# Interface replacements in a nanobody designed against a ribosomal-protein-alanine N-acetyltransferase

Target, ribosomal-protein-alanine N-acetyltransferase from Bacillaceae (possibly one domain): MSYKFSVMTQKQAETIAFNWHYDDDYSFYDMEADEEDLKEFLDPIARGSSTYAVFNDDDLIGFFSINKVDDQTFDIGLGMRPDLTGKGKGLEFLEEGINFVKAT

Starting nanobody (VHH): QVQLQESGGGLVQPGGSLRLSCAASGFTVSTYIMGWFRQAPGKEREFVAASILNDLLTNYADSVKGRFTISTDNAKNTVYLQMNSLNSGDTAVYYCAARPPLPVIRSLRGGYDYWGQGTQVTVSS

The two are predicted to dock like this:
């Protein structure tokens, strides 16, 4: 299965930031749970062009970002839509995201 | 039952090298995010290095860049930290740590669920 990656739009960022909520034990994963992360995610300049919305058949299923700090250091961020977590697709999602970035 | 066991610490002179090992059981290191942290006496524990999915990507603290290398050996289910050009600021207890990569990653420097007991590294003048 192939996912589609596109540079995240502001509307997509707002959907993820305000509508994606994880179960009680994992609610610290909500974007709203950390004010600094939320600010960065919602600011189109800070978010830049290296944060991607991830789709399966036009369905927004997650996001992936990667920033190269230097030859040996990468920052990554990712999140799967809450209703899709725990269904055995997490490693595929991460591998596809890393492979996408390395191919571009 | 997840367990992490560090080894390879010891006493070393400035400019010397050591390789730390972290043997893992209860999970496969290639499917996790593996990290090294250290804590000097009287200081907070600090991040050293991380490896994502069998070294596909790495992340290093500024203080160790160019001197330390994280790596994995899948056959032994073990993660290494090669430490070169050691100085007195590297004296600390070094901890191996692990976390699953999902459902969310905010930072490779946090969110670790499993920790080893630590191994002492001492750089003496």
């Amino acid at each position: 299965m192939s996912y589609k990656f596109s540079v995240m739009t502001q509307k997509q960022a707002e959907t993820i930031a305000f509508n994606w909520h994880y179960d009680d034990d994992y609610s610290f994963y909500d974007m709203e749970a950390d004010e600094e992360d939320l600010k960065e995610f919602l600011d189109p300049i800070a978010r830049g062009s290296s944060t991607y919305a991830v789709f399966n058949d036009d369905d927004l299923i997650g996001f992936f970002s990667i920033n190269k700090v230097d030859d040996q250091t990468f920052d990554i961020g990712l999140g799967m839509r809450p209703d899709l977590t725990g269904k055995g697709k997490g490693l595929e999602f991460l591998e596809e995201g890393i492979n996408f970035v390395k191919a571009t | 039952q997840v367990q992490l066991q560090e080894s390879g610490g010891g006493l070393v002179q400035p400019g010397g090298s050591l390789r730390l090992s972290c043997a893992a059981s209860g999970f496969t290191v290639s499917t996790y995010i593996m990290g090294w942290f250290r804590q000097a006496p009287g200081k907070e524990r600090e991040f050293v290095a991380a490896s994502i999915l069998n070294d596909l990507l790495t992340n290093y603290a500024d203080s160790v860049k160019g001197r330390f290398t994280i790596s994995t050996d899948n056959a032994k289910n073990t993660v290494y930290l090669q430490m070169n050009s050691l100085n007195s600021g590297d004296t600390a207890v070094y901890y191996c740590a692990a976390r699953p990569p999902l459902p969310v990653i905010r930072s490779l420097r946090g969110g670790y669920d499993y920790w080893g007991q630590g191994t002492q590294v001492t750089v003496s003048s």

The site spanned target strands around F74–M80, a glycine-rich loop at T85–G88, a helical face carrying L91, L94 and I98, and an aromatic patch around Y29. The binder engaged it mainly through CDR2 and CDR3. All structures and binding effects described here were computed, and none was measured.

Numbering is sequential along each chain and follows no antibody scheme. Every replacement was in the binder, and each mutant was compared with the baseline, the best design up to that point.

## 1. R99P and V104T

With R99P and V104T in CDR3, predicted affinity was much lower, and the mutant could not be placed reliably. R99 had made no steady contact, whereas V104 had rested against target Y22 and Y29. Proline may have distorted the loop, or polar threonine may have suited the aromatic patch poorly.

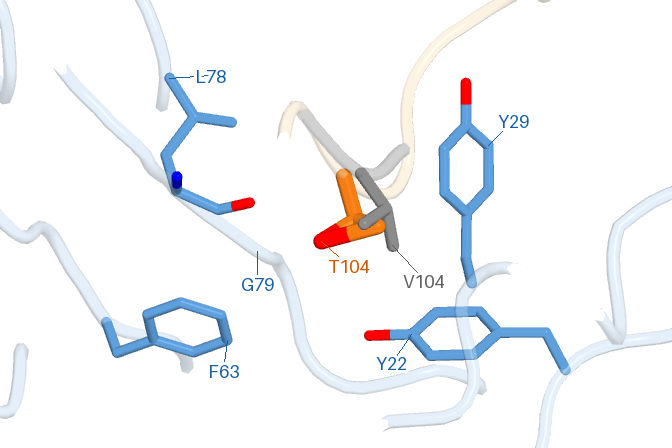
V104T near target Y22 and Y29, with the old side chain gray, the new one orange and target residues blue. The close-ups each come from a single predicted structure, whose polar contacts are dashed; only those that persist from model to model count as bonds in the text.

## 2. L53V and P103M

Combining L53V in CDR2 with P103M in CDR3 gave a poorer predicted binder, of uncertain orientation. L53 had contacted target L94, E95 and I98, and P103 target Y29 and T85. Valine's shorter reach or methionine's flexibility could have been responsible.

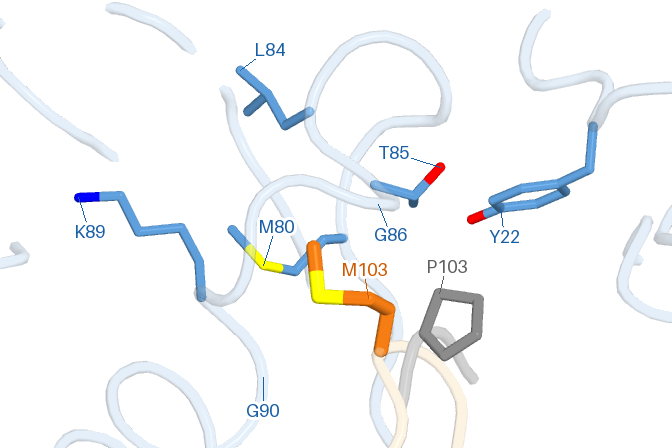
P103M beside target M80, T85 and G86.

## 3. L102Q and P103Y

The CDR3 pair L102Q and P103Y was predicted to bind worse, and no dependable complex emerged. L102 had only grazed target Y29 and L78. Tyrosine may have crowded the space beside target T85, although the replacements were not separated.

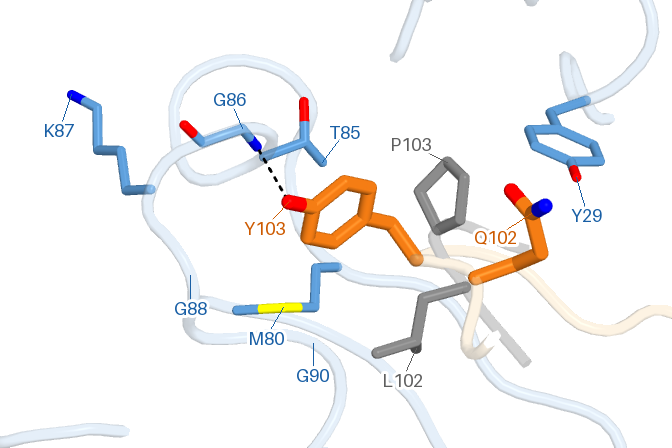
P103Y and L102Q near target Y29, M80 and T85.

## 4. P103E

P103E alone was predicted to be helpful and entered the baseline. Glutamate kept the main-chain hydrogen bond to target M80 and the contact with T85, traded packing against Y29 for M80 and G90, and hydrogen-bonded to the G86 backbone. The target loop's amide groups probably suited a carboxylate.

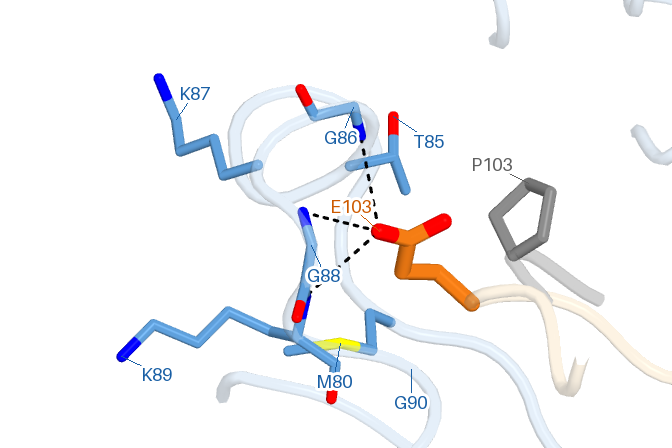
P103E with target M80 and residues T85–G90.

## 5. I52V and L56Q

The modelled interaction got stronger with I52V and L56Q in CDR2, and both were carried forward. Binder position 52 switched from target I76 to L94. Q56 stayed against target I98 and hydrogen-bonded to K102, plausibly suiting the polar edge of that patch. Binder P101 and E103 also gained backbone partners in target L91 and K87, respectively. Neither replacement could be credited alone.

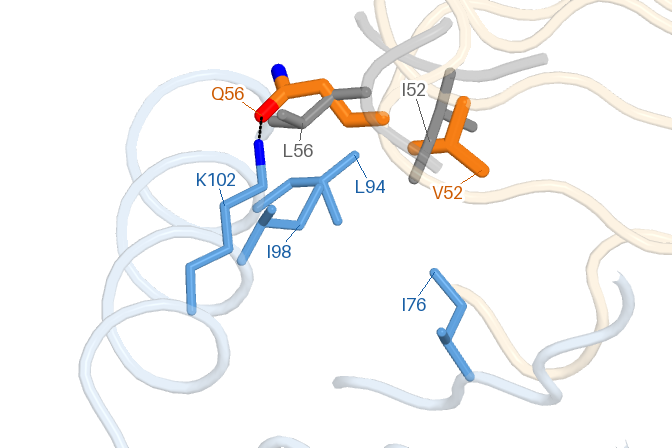
L56Q and I52V among target I76, L94, I98 and K102.

## 6. V52G and I105A

V52G in CDR2 with I105A in CDR3 produced a far poorer predicted binder. Glycine lost the contact with target L94. A105 still touched target L78 and kept their main-chain hydrogen bond, but presumably buried less hydrophobic surface than isoleucine.

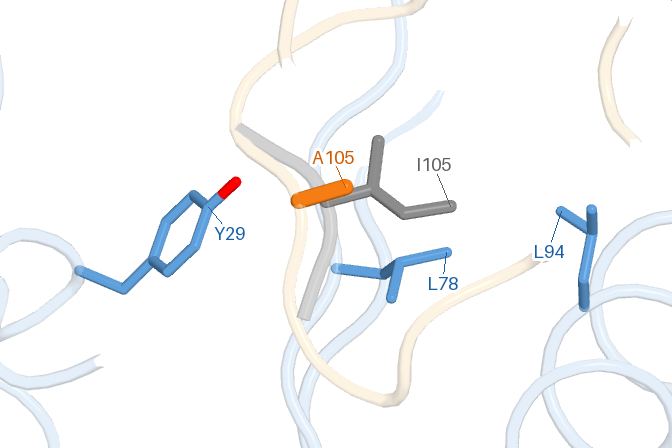
I105A near target Y29, L78 and L94.

## 7. T58L and S107F

Predicted affinity was lower after T58L in CDR2 and S107F in CDR3. Leucine retained main-chain pairing with target F74 but, lacking a hydroxyl, lost the hydrogen bond to the Q72 backbone. S107 had brushed target I76, while phenylalanine found no steady partner, possibly leaving its ring exposed.

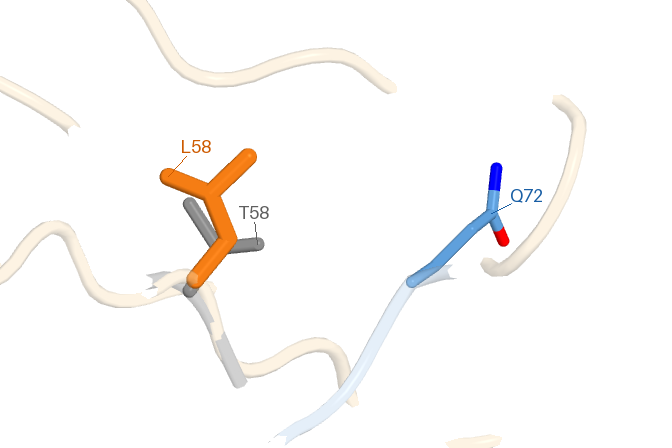
T58L beside target Q72.

## 8. V104Y and R106Y

Two CDR3 tyrosines, V104Y and R106Y, weakened the modelled interaction. Binder position 104 moved from target Y22 and Y29 to Y26. R106 had formed a salt bridge with target D37 and hydrogen bonds to the Y29 and D30 backbones; Y106 bonded only to the target F28 backbone. The new contacts apparently did not repay those lost.

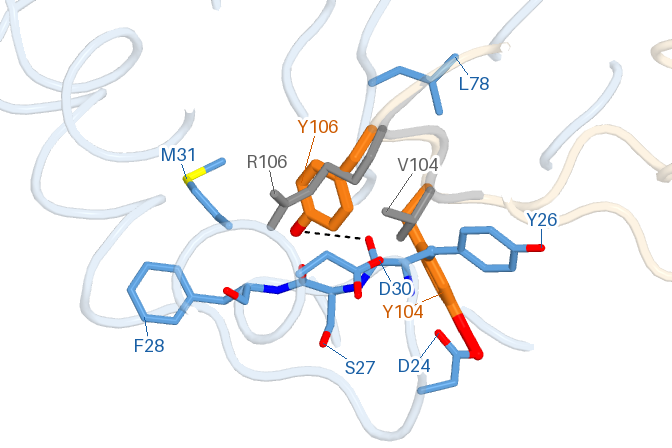
R106Y and V104Y near target Y26, F28 and D30.

## 9. E103P

The CDR3 reversion E103P was predicted to be harmful. Proline preserved main-chain pairing with target M80 but lost glutamate's hydrogen bonds to the backbone of G86, K87, G88 and K89. This supported the inference that the target loop favored an anion.

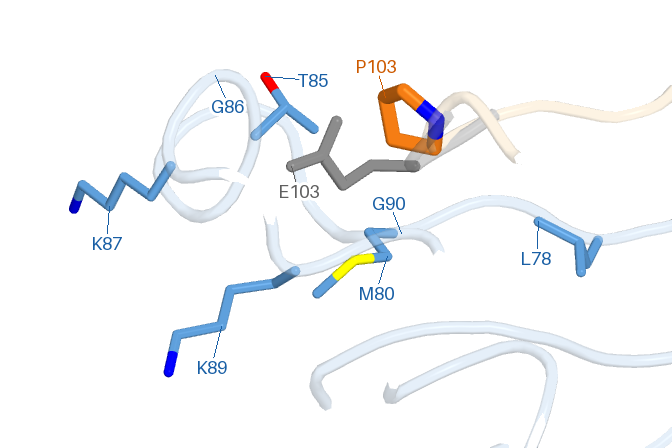
E103P with target M80, T85, G86, K87 and K89.

## 10. S107I and L108Y

With S107I and L108Y in CDR3, the nanobody was predicted to bind much worse, and its placement was unreliable. L108 had lain against target I76, which S107 touched only lightly. The larger side chains may not have fitted along this strand.

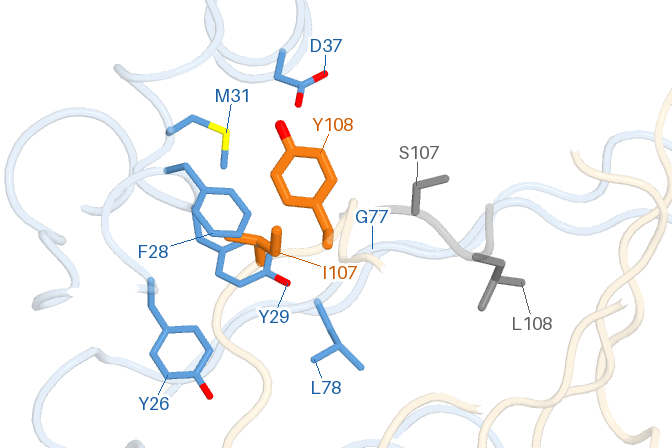
L108Y and S107I, overlaid on the earlier design's pose, near target Y29, D37 and L78.

## 11. I33L and V52G

I33L in CDR1 with V52G in CDR2 was predicted to be harmless, but was not retained. Either side chain at binder position 33 merely skimmed target L94, and glycine again lost its own L94 contact. This pointed to I105A as the main liability in mutant 6, unless I33L compensated here.

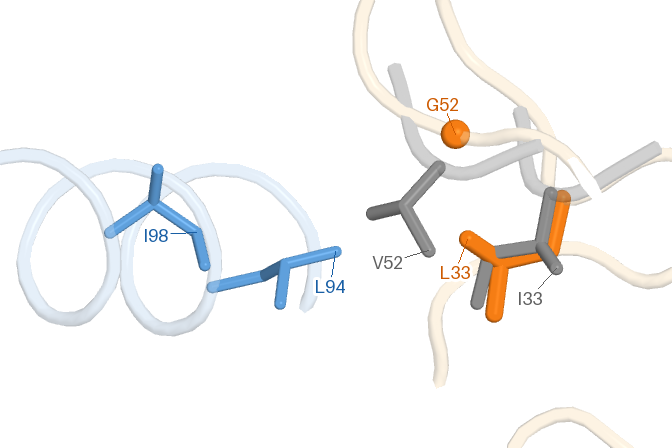
V52G and I33L near target L94 and I98.

## 12. Q56L and L102F

Q56L in CDR2 and L102F in CDR3 left predicted affinity about the same, so the baseline stood. Binder position 56 lost its contact with target I98 and bonded to K102 only through its own backbone. F102 settled against target Y26 and Y29, where leucine had contributed little. Loss and gain may have cancelled.

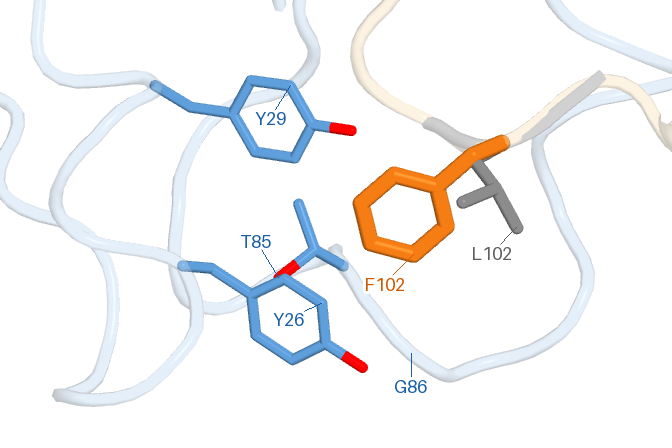
L102F beside target Y26 and Y29.

## 13. E103R and L108Y

The CDR3 replacements E103R and L108Y made the modelled interaction much weaker, with no trustworthy binding mode. Arginine reversed the charge facing the target G86–K89 backbone, a likely mismatch. However, L108Y, at the contact with target I76, also featured in mutant 10 and may have contributed.

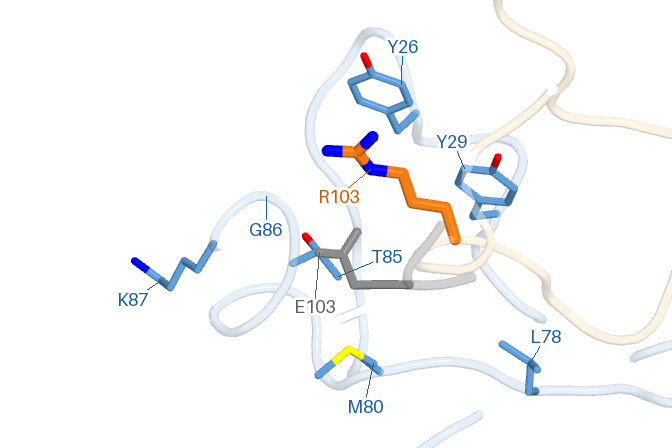
E103R near target M80, T85, G86 and K87.

## 14. L53I and Q56Y

L53I and Q56Y in CDR2 yielded a poorer predicted binder. Binder position 53 kept target L94 but exchanged L91 for I98, while Y56 lay against target K102 without glutamine's hydrogen bond. Binder V52 also lost target L94, and binder P101 its hydrogen bond to target L91, suggesting a disturbed fit along the helix.

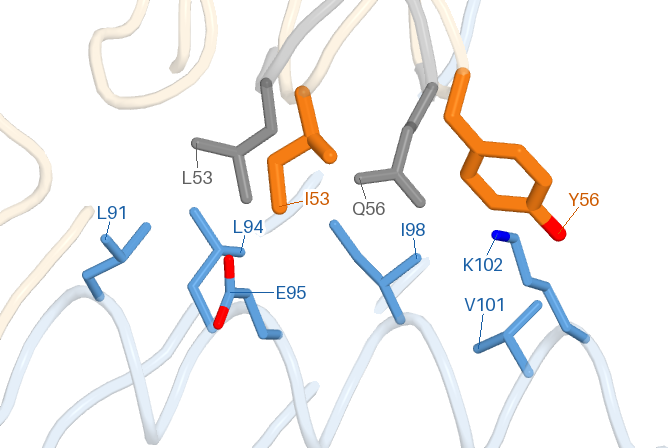
L53I and Q56Y along target L91, L94, I98 and K102.

## 15. T58S

Predicted affinity was essentially unchanged by T58S in CDR2, which was not adopted. The hydrogen bond to the target Q72 backbone disappeared, while main-chain pairing with F74 persisted. The lost bond therefore seemed dispensable and unlikely to explain mutant 7 alone.

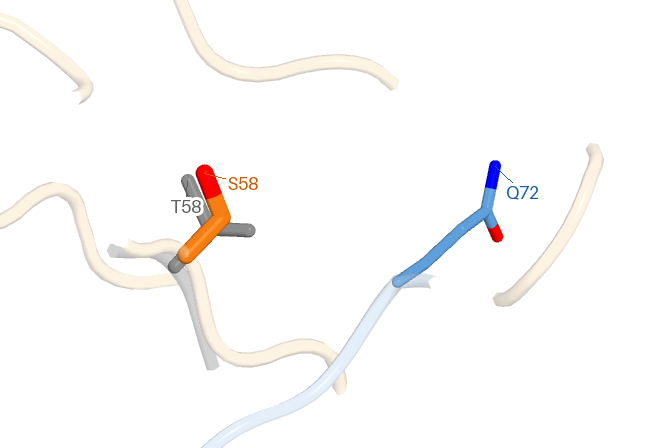
T58S beside target Q72.

## 16. T58W and R106Y

T58W in CDR2 with R106Y in CDR3 was predicted to be harmless, leaving the baseline in place. W58 kept the main-chain pairing, leaned on target Q72 and F74, and bonded to the backbone of D71 instead of Q72. Y106 gave up the salt bridge to target D37 but contacted Y29 and F63. Added packing may have offset the lost charge pair.

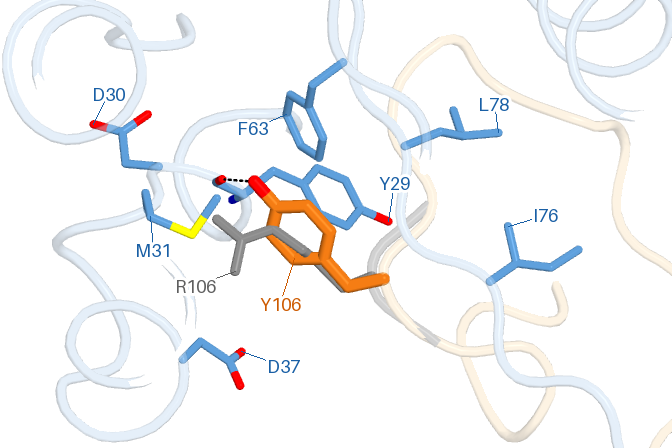
R106Y among target Y29, D37 and F63.

## 17. L53Y and L57R

The CDR2 mutant L53Y with L57R was predicted to bind far worse and had no well-defined position on the target. L53 had contacted target L91 and L94, and L57 target I66, F74 and I98. This hydrophobic surface probably accommodated a bulky ring or a buried charge poorly.

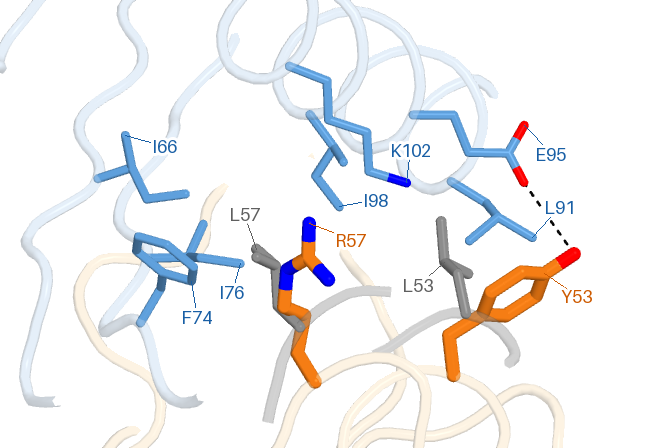
L57R and L53Y near target I66, F74, L91 and I98.

## 18. L57I and I105M

Predicted affinity was higher with L57I in CDR2 and I105M in CDR3, and both were kept. I57 retained target F74 and I98 while exchanging I66 for I76. M105 preserved the packing and main-chain bond with target L78 and also reached I76. Binder S107 and L108 replaced N59 as hydrogen-bond partners of target D75. Fuller packing around target I76 plausibly explained the joint gain.

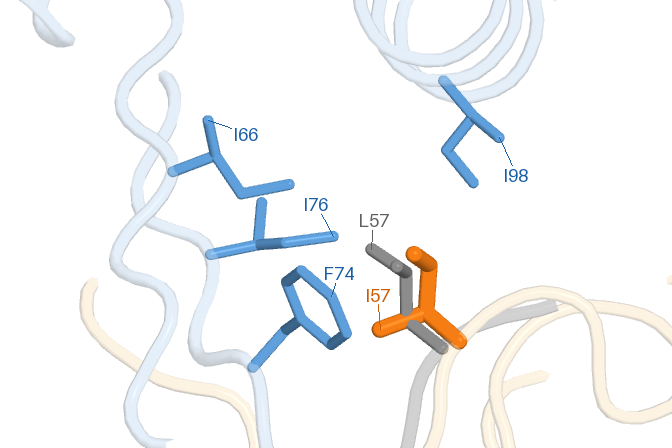
L57I among target I66, F74, I76 and I98.

## Final design and target preferences

The best design carried I52V, L56Q, L57I, P103E and I105M. It was a far better predicted binder than the starting nanobody, with a confidently modelled interface.

Final sequence: QVQLQESGGGLVQPGGSLRLSCAASGFTVSTYIMGWFRQAPGKEREFVAASVLNDQITNYADSVKGRFTISTDNAKNTVYLQMNSLNSGDTAVYYCAARPPLEVMRSLRGGYDYWGQGTQVTVSS

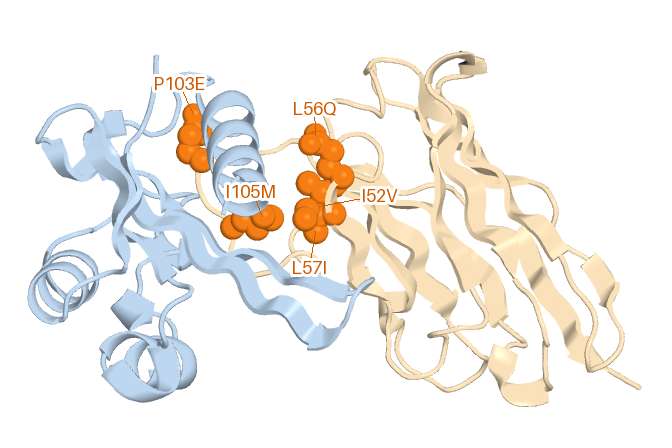
The final complex, with the target pale blue, the binder pale orange and side chains that differ from the start as orange spheres.

The predictions most clearly favored glutamate at binder position 103, facing the target G86–K89 backbone. Paired replacements suggested aliphatic side chains at binder positions 52, 53, 57 and 105, covering target F74, I76, L78 and the L91–I98 helical face, with glutamine suitable at 56 near target K102. Main-chain bonds from binder positions 58, 103 and 105 anchored the target strands, and position 58 tolerated serine.

The predictions disfavored a return to proline at binder position 103. With less certainty, because these changes came in pairs, they also argued against arginine at 57 or 103, methionine or tyrosine at 103, alanine at 105, large hydrophobic residues at 107, and tyrosine at 53, 104 or 108.